The binder covered an exposed stretch of β-sheet on the Arp2/3 complex 34 kDa subunit from Xylariales, together with a neighbouring helix and the surrounding loops. All structures and binding effects described here were computed, not measured.

Target sequence: MVLRDEIYGNDLSIRFKHGNHTIFLFVDPLKPFSDTAEELLEILKERYPDGLTTSAIPPKKTALPSDASRIEFAVLKDKLDPSKGWKPLNIVQGEDTPASKDIKDNSMIAFAIQPEDGDGDKEAAFEVDFPGYEDDYPEDAE

Starting minibinder, 69 residues: SIYYVTIRVPDKGGERTTTIRLLPGEKVVIRVPDKGKNLTFTFTMREDDPKEKDPNKIKPIVITIVLNN

Predicted structure:
């Protein structure tokens, strides 16, 4: 469990996103991402023990990992066009920090769960549901 | 509906304010440190009625979380 007495001026506020989930945390930019992944998994186990909703339409759930090292992170390739997808951060555990990856305050970071079965070079799929329900049915029908 | 959540917490330089935009049906956890503890807020944003087309009934909803010293 990560405990802090107060927010420091250089702490980063980060929105961690998966499917239709948003987990908002303050993180120390000089601590390893592995510490952040441990805190994130602790929250997920506490609040969503039955797993995550990776997609609502179509329905898809993702089980929580047994270990925080299976959590991978990504940022948008283009903040102005999320349809271009996510760029994995490729965190080296115990070494990379938010600062070393140039993460800024108020950033949006996707997370994904690394598959357990060894399919070699497969990357974790970063799925974030940006529900614009208006794109799913016509508003101009009015 | 558009939902905005504003989080205001004390820090050494005064007050830190962050606003996040949330969409209908979104599942949210907000964790902030406070006086040696973690405060954790968990909620799900209400789904919109997909048959509601009146723009006057689709207004921003603002939620403010304020932590005092």
């Amino acid at each position: 469990m990560v405990l802090r007495d107060e927010i420091y001026g250089n702490d980063l506020s980060i929105r961690f996103k998966h499917g239709n989930h948003t987990i908002f945390l303050f993180v120390d930019p000089l601590k390893p991402f592995s510490d952040t992944a441990e805190e994130l998994l602790e929250i997920l186990k506490e609040r969503y023990p039955d797993g995550l909703t990776t997609s609502a339409i179509p329905p898809k759930k993702t089980a929580l990992p047994s270990d925080a090292s299976r959590i991978e992170f990504a940022v948008l390739k283009d903040k102005l066009d999320p349809s271009k997808g996510w760029k994995p951060l490729n965190i080296v555990q115990g070494e990379d920090t938010p600062a070393s990856k140039d993460i800024k305050d108020n950033s949006m970071i996707a997370f994904a769960i690394q598959p357990e079965d060894g399919d070699g070079d497969k990357e974790a799929a970063f799925e974030v549901d940006f529900p614009g329900y208006e794109d799913d049915y016509p508003e101009d029908a009015e | 509906s558009i939902y905005y959540v504003t989080i205001r917490v004390p820090d050494k330089g005064g007050e830190r304010t962050t606003t996040i935009r949330l969409l209908p049906g979104e599942k949210v956890v907000i964790r902030v440190p406070d006086k040696g503890k973690n405060l954790t807020f968990t909620f799900t944003m209400r789904e919109d009625d997909p048959k509601e087309k009146d723009p006057n009934k689709i207004k921003p909803i603002v939620i403010t979380i304020v932590l005092n010293n």

Binder strand 3 extended the target's sheet, with K27, V29 and R31 making backbone hydrogen bonds to target N20, T22 and F24. Binder strands 1 and 2 lay over target F24 and F26. Each mutant was built from the running best and compared with it, and every swap was in the binder.

## Mutant 1

The loop swaps K35->L and E52->M are expected to leave binding about the same. Binder K35 had made a backbone hydrogen bond to target D5, which leucine did not keep, and position 52 had no steady contact in either form. That bond appeared dispensable.

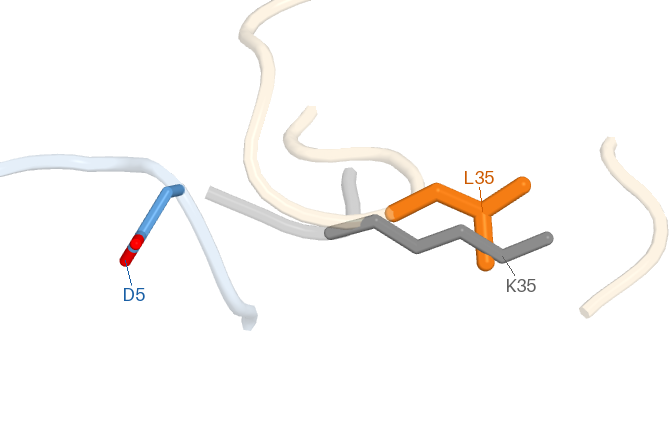
K35->L beside target D5, with the old side chain gray, the new one orange and the target residue blue. Throughout, dashed lines are the polar contacts of just the one model drawn; the description keeps to bonds found in a majority of the models.

## Mutant 2

K27->Q, on strand 3, is expected to make little difference. Glutamine kept the backbone pairing, still rested against target H21 and Y48, and hydrogen-bonded to N20 and T53. A long neutral side chain apparently served as well as a positive one.

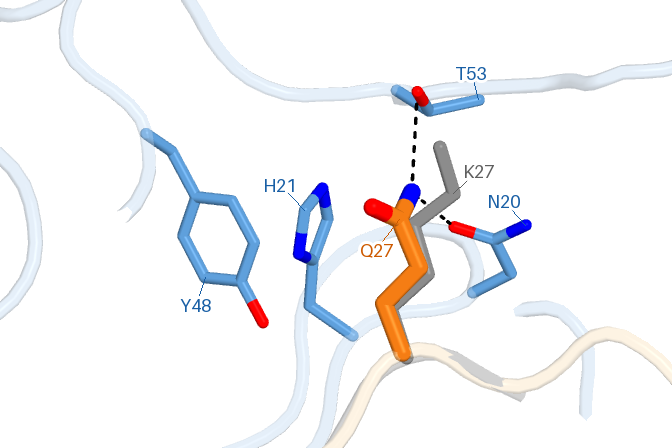
K27->Q among target N20, H21, Y48 and T53.

## Mutant 3

Together, L22->V on strand 2 and V29->R on strand 3 are expected to hurt. The shorter valine no longer reached target T22. Arginine gained a salt bridge to target E46 but lost I23 and Y48, while binder T40 and T42 lost contacts with target R47. The new charge pair may not have repaid the lost packing, though neither swap was isolated.

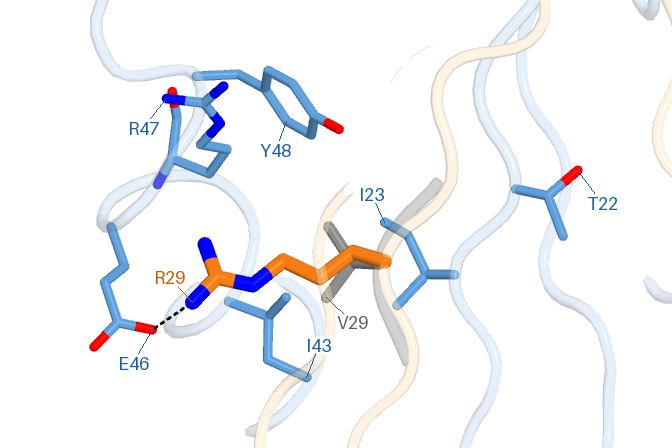
V29->R near target I23, I43, E46, R47 and Y48.

## Mutant 4

No clear change is expected from L23->W with V29->H. In the loop before strand 3, tryptophan touched target F130 as well as P131. Histidine lost target Y48 but kept I23, I43 and R47. Either both swaps were tolerated or their effects cancelled.

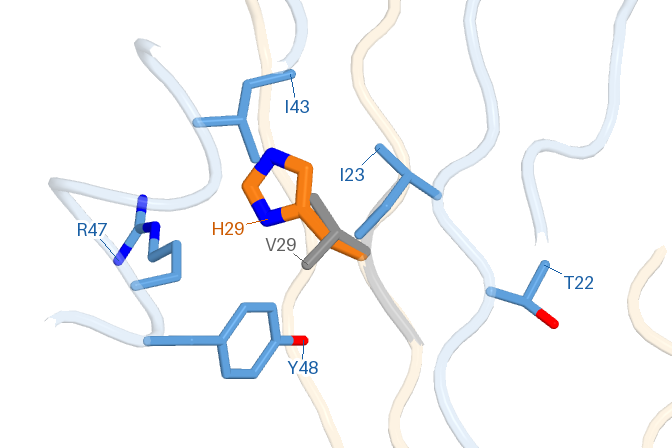
V29->H near target I23, I43, R47 and Y48.

## Mutant 5

K27->Y with the loop swap K53->Y is expected to be roughly neutral. Binder Y27 preserved the backbone pairing and lay against target N20, H21, Y48 and T53, suggesting that a ring could replace lysine's long chain. Position 53 formed no lasting contact.

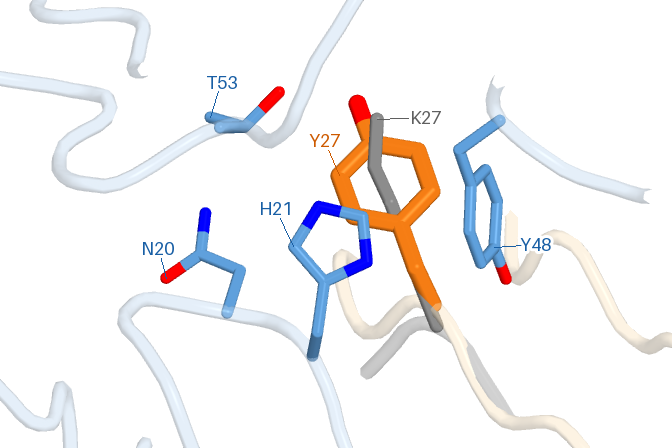
K27->Y among target N20, H21, Y48 and T53.

## Mutant 6

The pair L23->P and K27->G is expected to hurt. Proline gave up leucine's packing on target P131, and glycine only grazed the stretch that lysine had paired with. Nearby binder E26 lost its bonds to target K17 and T22. Both swaps alter backbone preferences, so they may have distorted the entry to strand 3.

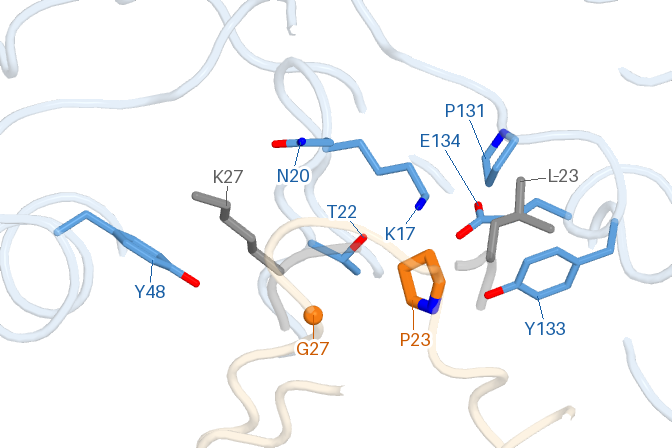
K27->G and L23->P with target K17, N20, T22, Y48 and P131.

## Mutant 7

E26->Q, on strand 3, is expected to help, and this mutant replaced the start as the running best. Glutamate's salt bridge to target K17 and hydrogen bond to T22 gave way to a hydrogen bond with D129 and packing on N20 and P131. Binder T19, G25 and V28 also gained contacts, while I20 and T42 lost some. The benefit may have come from this wider resettling.

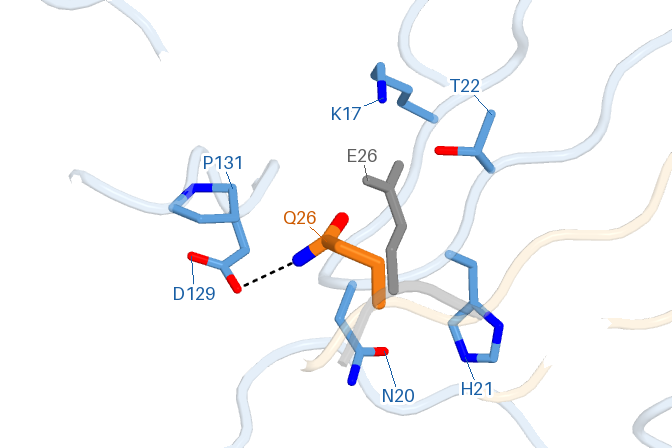
E26->Q with target K17, N20, T22, D129 and P131.

## Mutant 8

R16->A on strand 2, combined with P33->E on strand 3, is expected to hurt badly. The binder could no longer be placed reliably. Its R16 had bonded to the backbone of target D11 and formed a salt bridge with D105, whereas its P33 had only brushed target F26. Losing the arginine was a plausible cause, but the added negative charge could also have contributed.

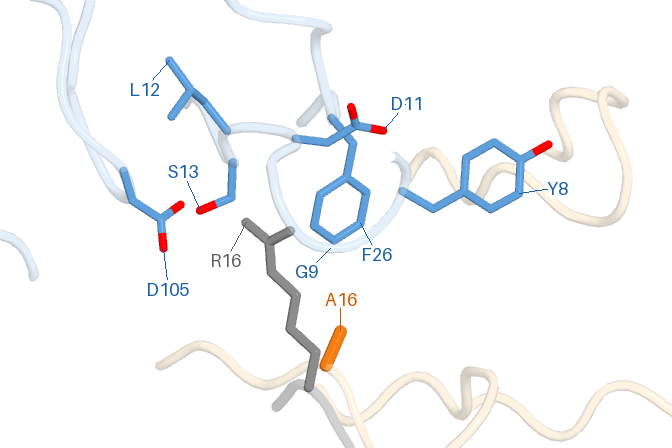
R16->A laid onto the earlier design's pose, with target Y8, D11, F26 and D105.

## Mutant 9

G25->D with the loop swap D48->N is expected to hurt a great deal. At the start of strand 3, aspartate kept the backbone bond to target N20, but neighbouring binder Q26 lost target D129 and P131. Position 48 lost only a glancing touch on target Y133. Glycine may have allowed a backbone shape that aspartate disfavoured, although the swaps were not separated.

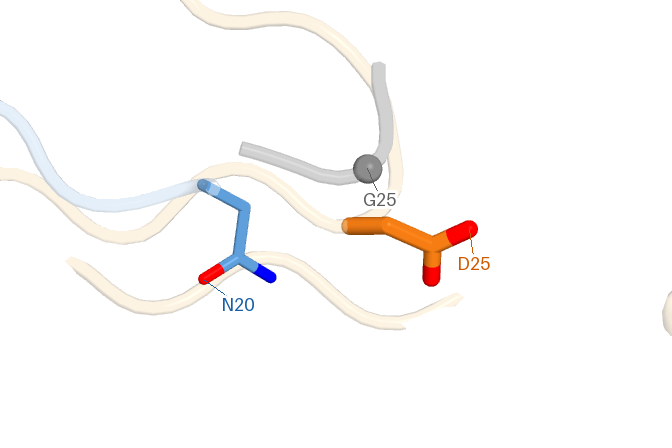
G25->D beside target N20.

## Mutant 10

Combining I20->T with L23->F is expected to hurt severely, and no dependable model of the complex emerged. Binder I20, on strand 2, had rested on target F24, and binder L23 on target P131. Since a larger ring at 23 had passed in mutant 4, a small polar threonine facing F24 was the likelier, but unproven, culprit.

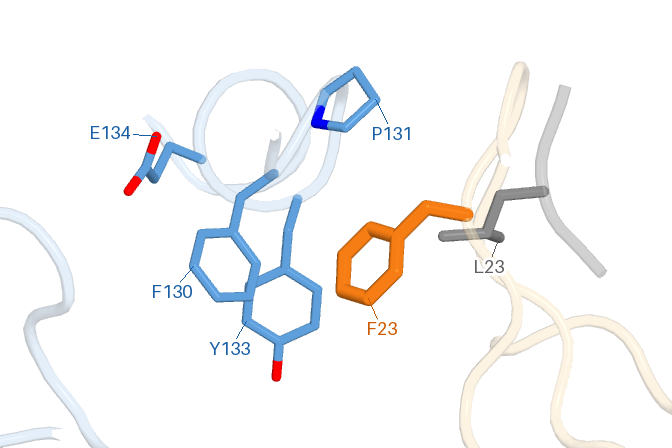
L23->F near target F130, P131, Y133 and E134.

## Mutant 11

The strand 2 swaps R16->N and R21->K are expected to hurt. Asparagine, shorter and uncharged, lost the links to target D11 and D105, while lysine gained a salt bridge to target D136. As in mutant 8, this pointed to a role for arginine's reach and charge at 16, without isolating it.

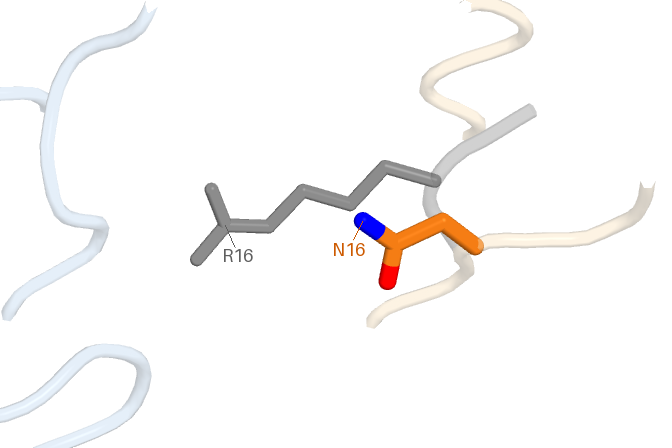
R16->N with the old binder laid onto the new pose and no target residue near enough to draw.

## Mutant 12

On its own, K27->S is expected to hurt. Serine kept the backbone pairing and hydrogen-bonded to target Y48, but lost the packing on N20, H21 and Y48 and the bond to T53. Alongside the glutamine, tyrosine and glycine mutants, this suggested that size mattered more than charge here.

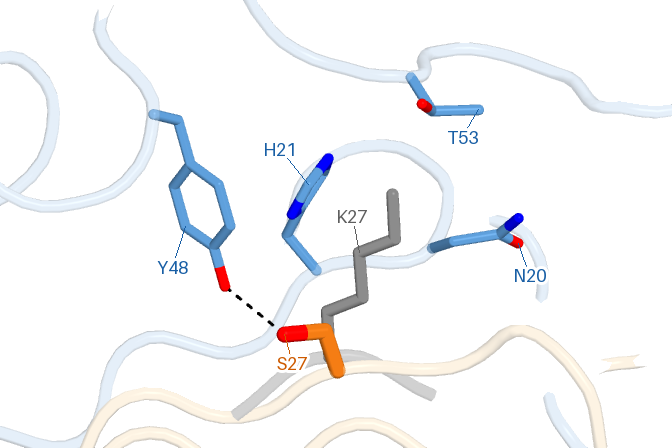
K27->S among target N20, H21, Y48 and T53.

## Mutant 13

With K53->S, binding is expected to stay much as it was. Neither side chain at this loop position engaged the target steadily.

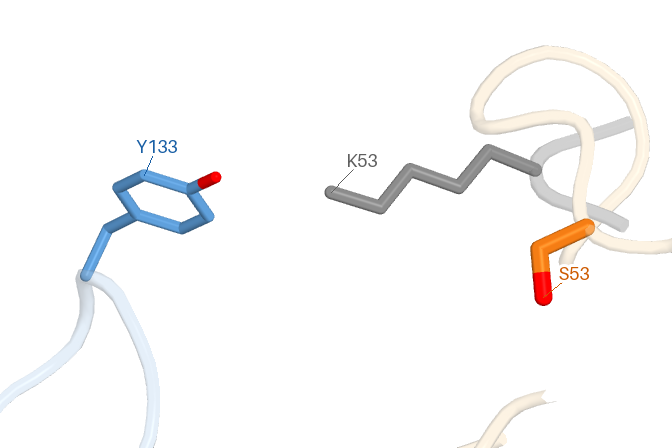
K53->S with target Y133.

## Mutant 14

The single swap V29->Y is expected to hurt greatly. Backbone pairing survived, but the binder shifted: its positions 27 and 29 both lost target Y48, and its V28 lost target T22. Histidine at 29 had also lost Y48 with no net penalty, so the likelier problem was tyrosine's greater bulk displacing the strand.

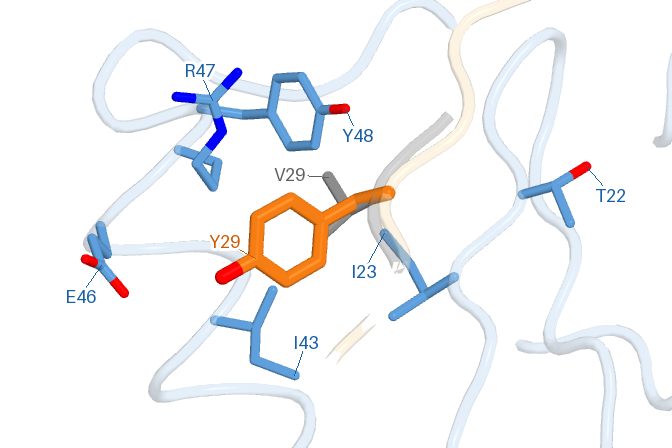
V29->Y near target I23, I43, E46, R47 and Y48.

## Mutant 15

V28->L on strand 3, with the loop swap R46->P, is expected to help, and both joined Q26 in the running best. Leucine packed on target T22 as valine had, and position 46 still had no steady partner. Elsewhere, binder I2 reached target P131 and binder K12 paired with target E6, while binder I20 moved from target F24 to R15 and binder T19 and G25 lost backbone bonds. Fuller packing or a stiffer loop may have contributed, but the contacts did not settle the cause.

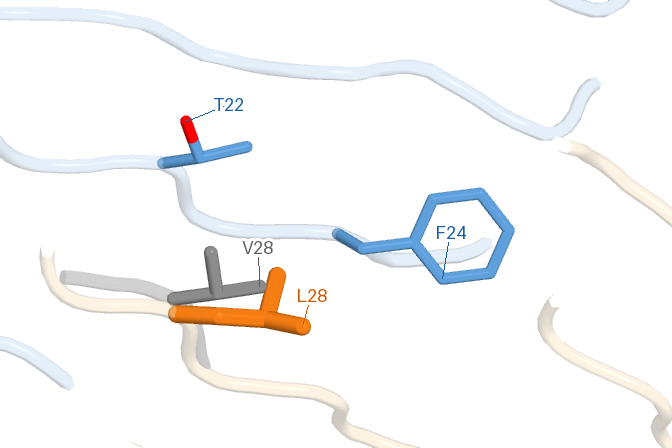
V28->L beside target T22 and F24.

## Mutant 16

T17->V on strand 2, with the reversal Q26->E, is expected to help, and both were carried forward. Glutamate traded a bond to the backbone of target D129 for its original links to K17 and T22. Position 17 had no steady contact, though valine generally suits a strand. Because mutant 7 had favoured glutamine, either the changed background now suited glutamate or valine supplied the gain.

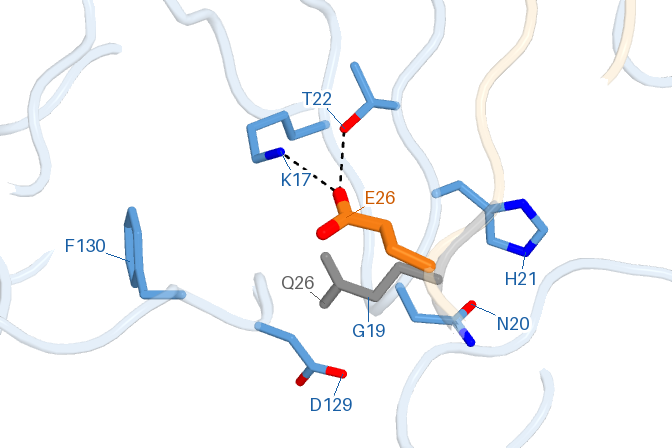
Q26->E with target K17, N20, T22 and D129.

## The overall best

Mutant 16 was the best design, with far better predicted binding than the start. It differed by T17->V, V28->L and R46->P, position 26 having returned to glutamate.

Final sequence: SIYYVTIRVPDKGGERVTTIRLLPGEKLVIRVPDKGKNLTFTFTMPEDDPKEKDPNKIKPIVITIVLNN

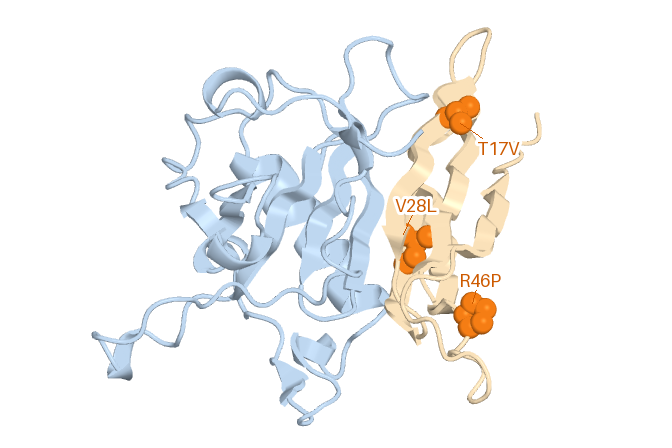
The final complex, with the target pale blue, the binder pale orange and the side chains that differ from the start as orange spheres.

## What this target wants

The predictions favoured a binder strand paired with target N20, T22 and F24 through positions 27, 29 and 31. Position 27 did best with a long or aromatic side chain against target Y48, and position 29 with a compact one, such as valine, against target I23. Binder R31 formed salt bridges to target E42 and E46 but was never varied. Position 26 took glutamate or glutamine, with no consistent winner.

Paired swaps gave less direct support for binder R16 reaching target D11 and D105, a hydrophobic residue at 20 over the sheet, glycine at 25, and the combination of V17, L28 and P46. The predictions argued most directly against serine at 27 and tyrosine at 29. They also disfavoured mutants that shortened R16, made position 20 polar, put arginine at 29, or altered the backbone's flexibility at the entry to strand 3.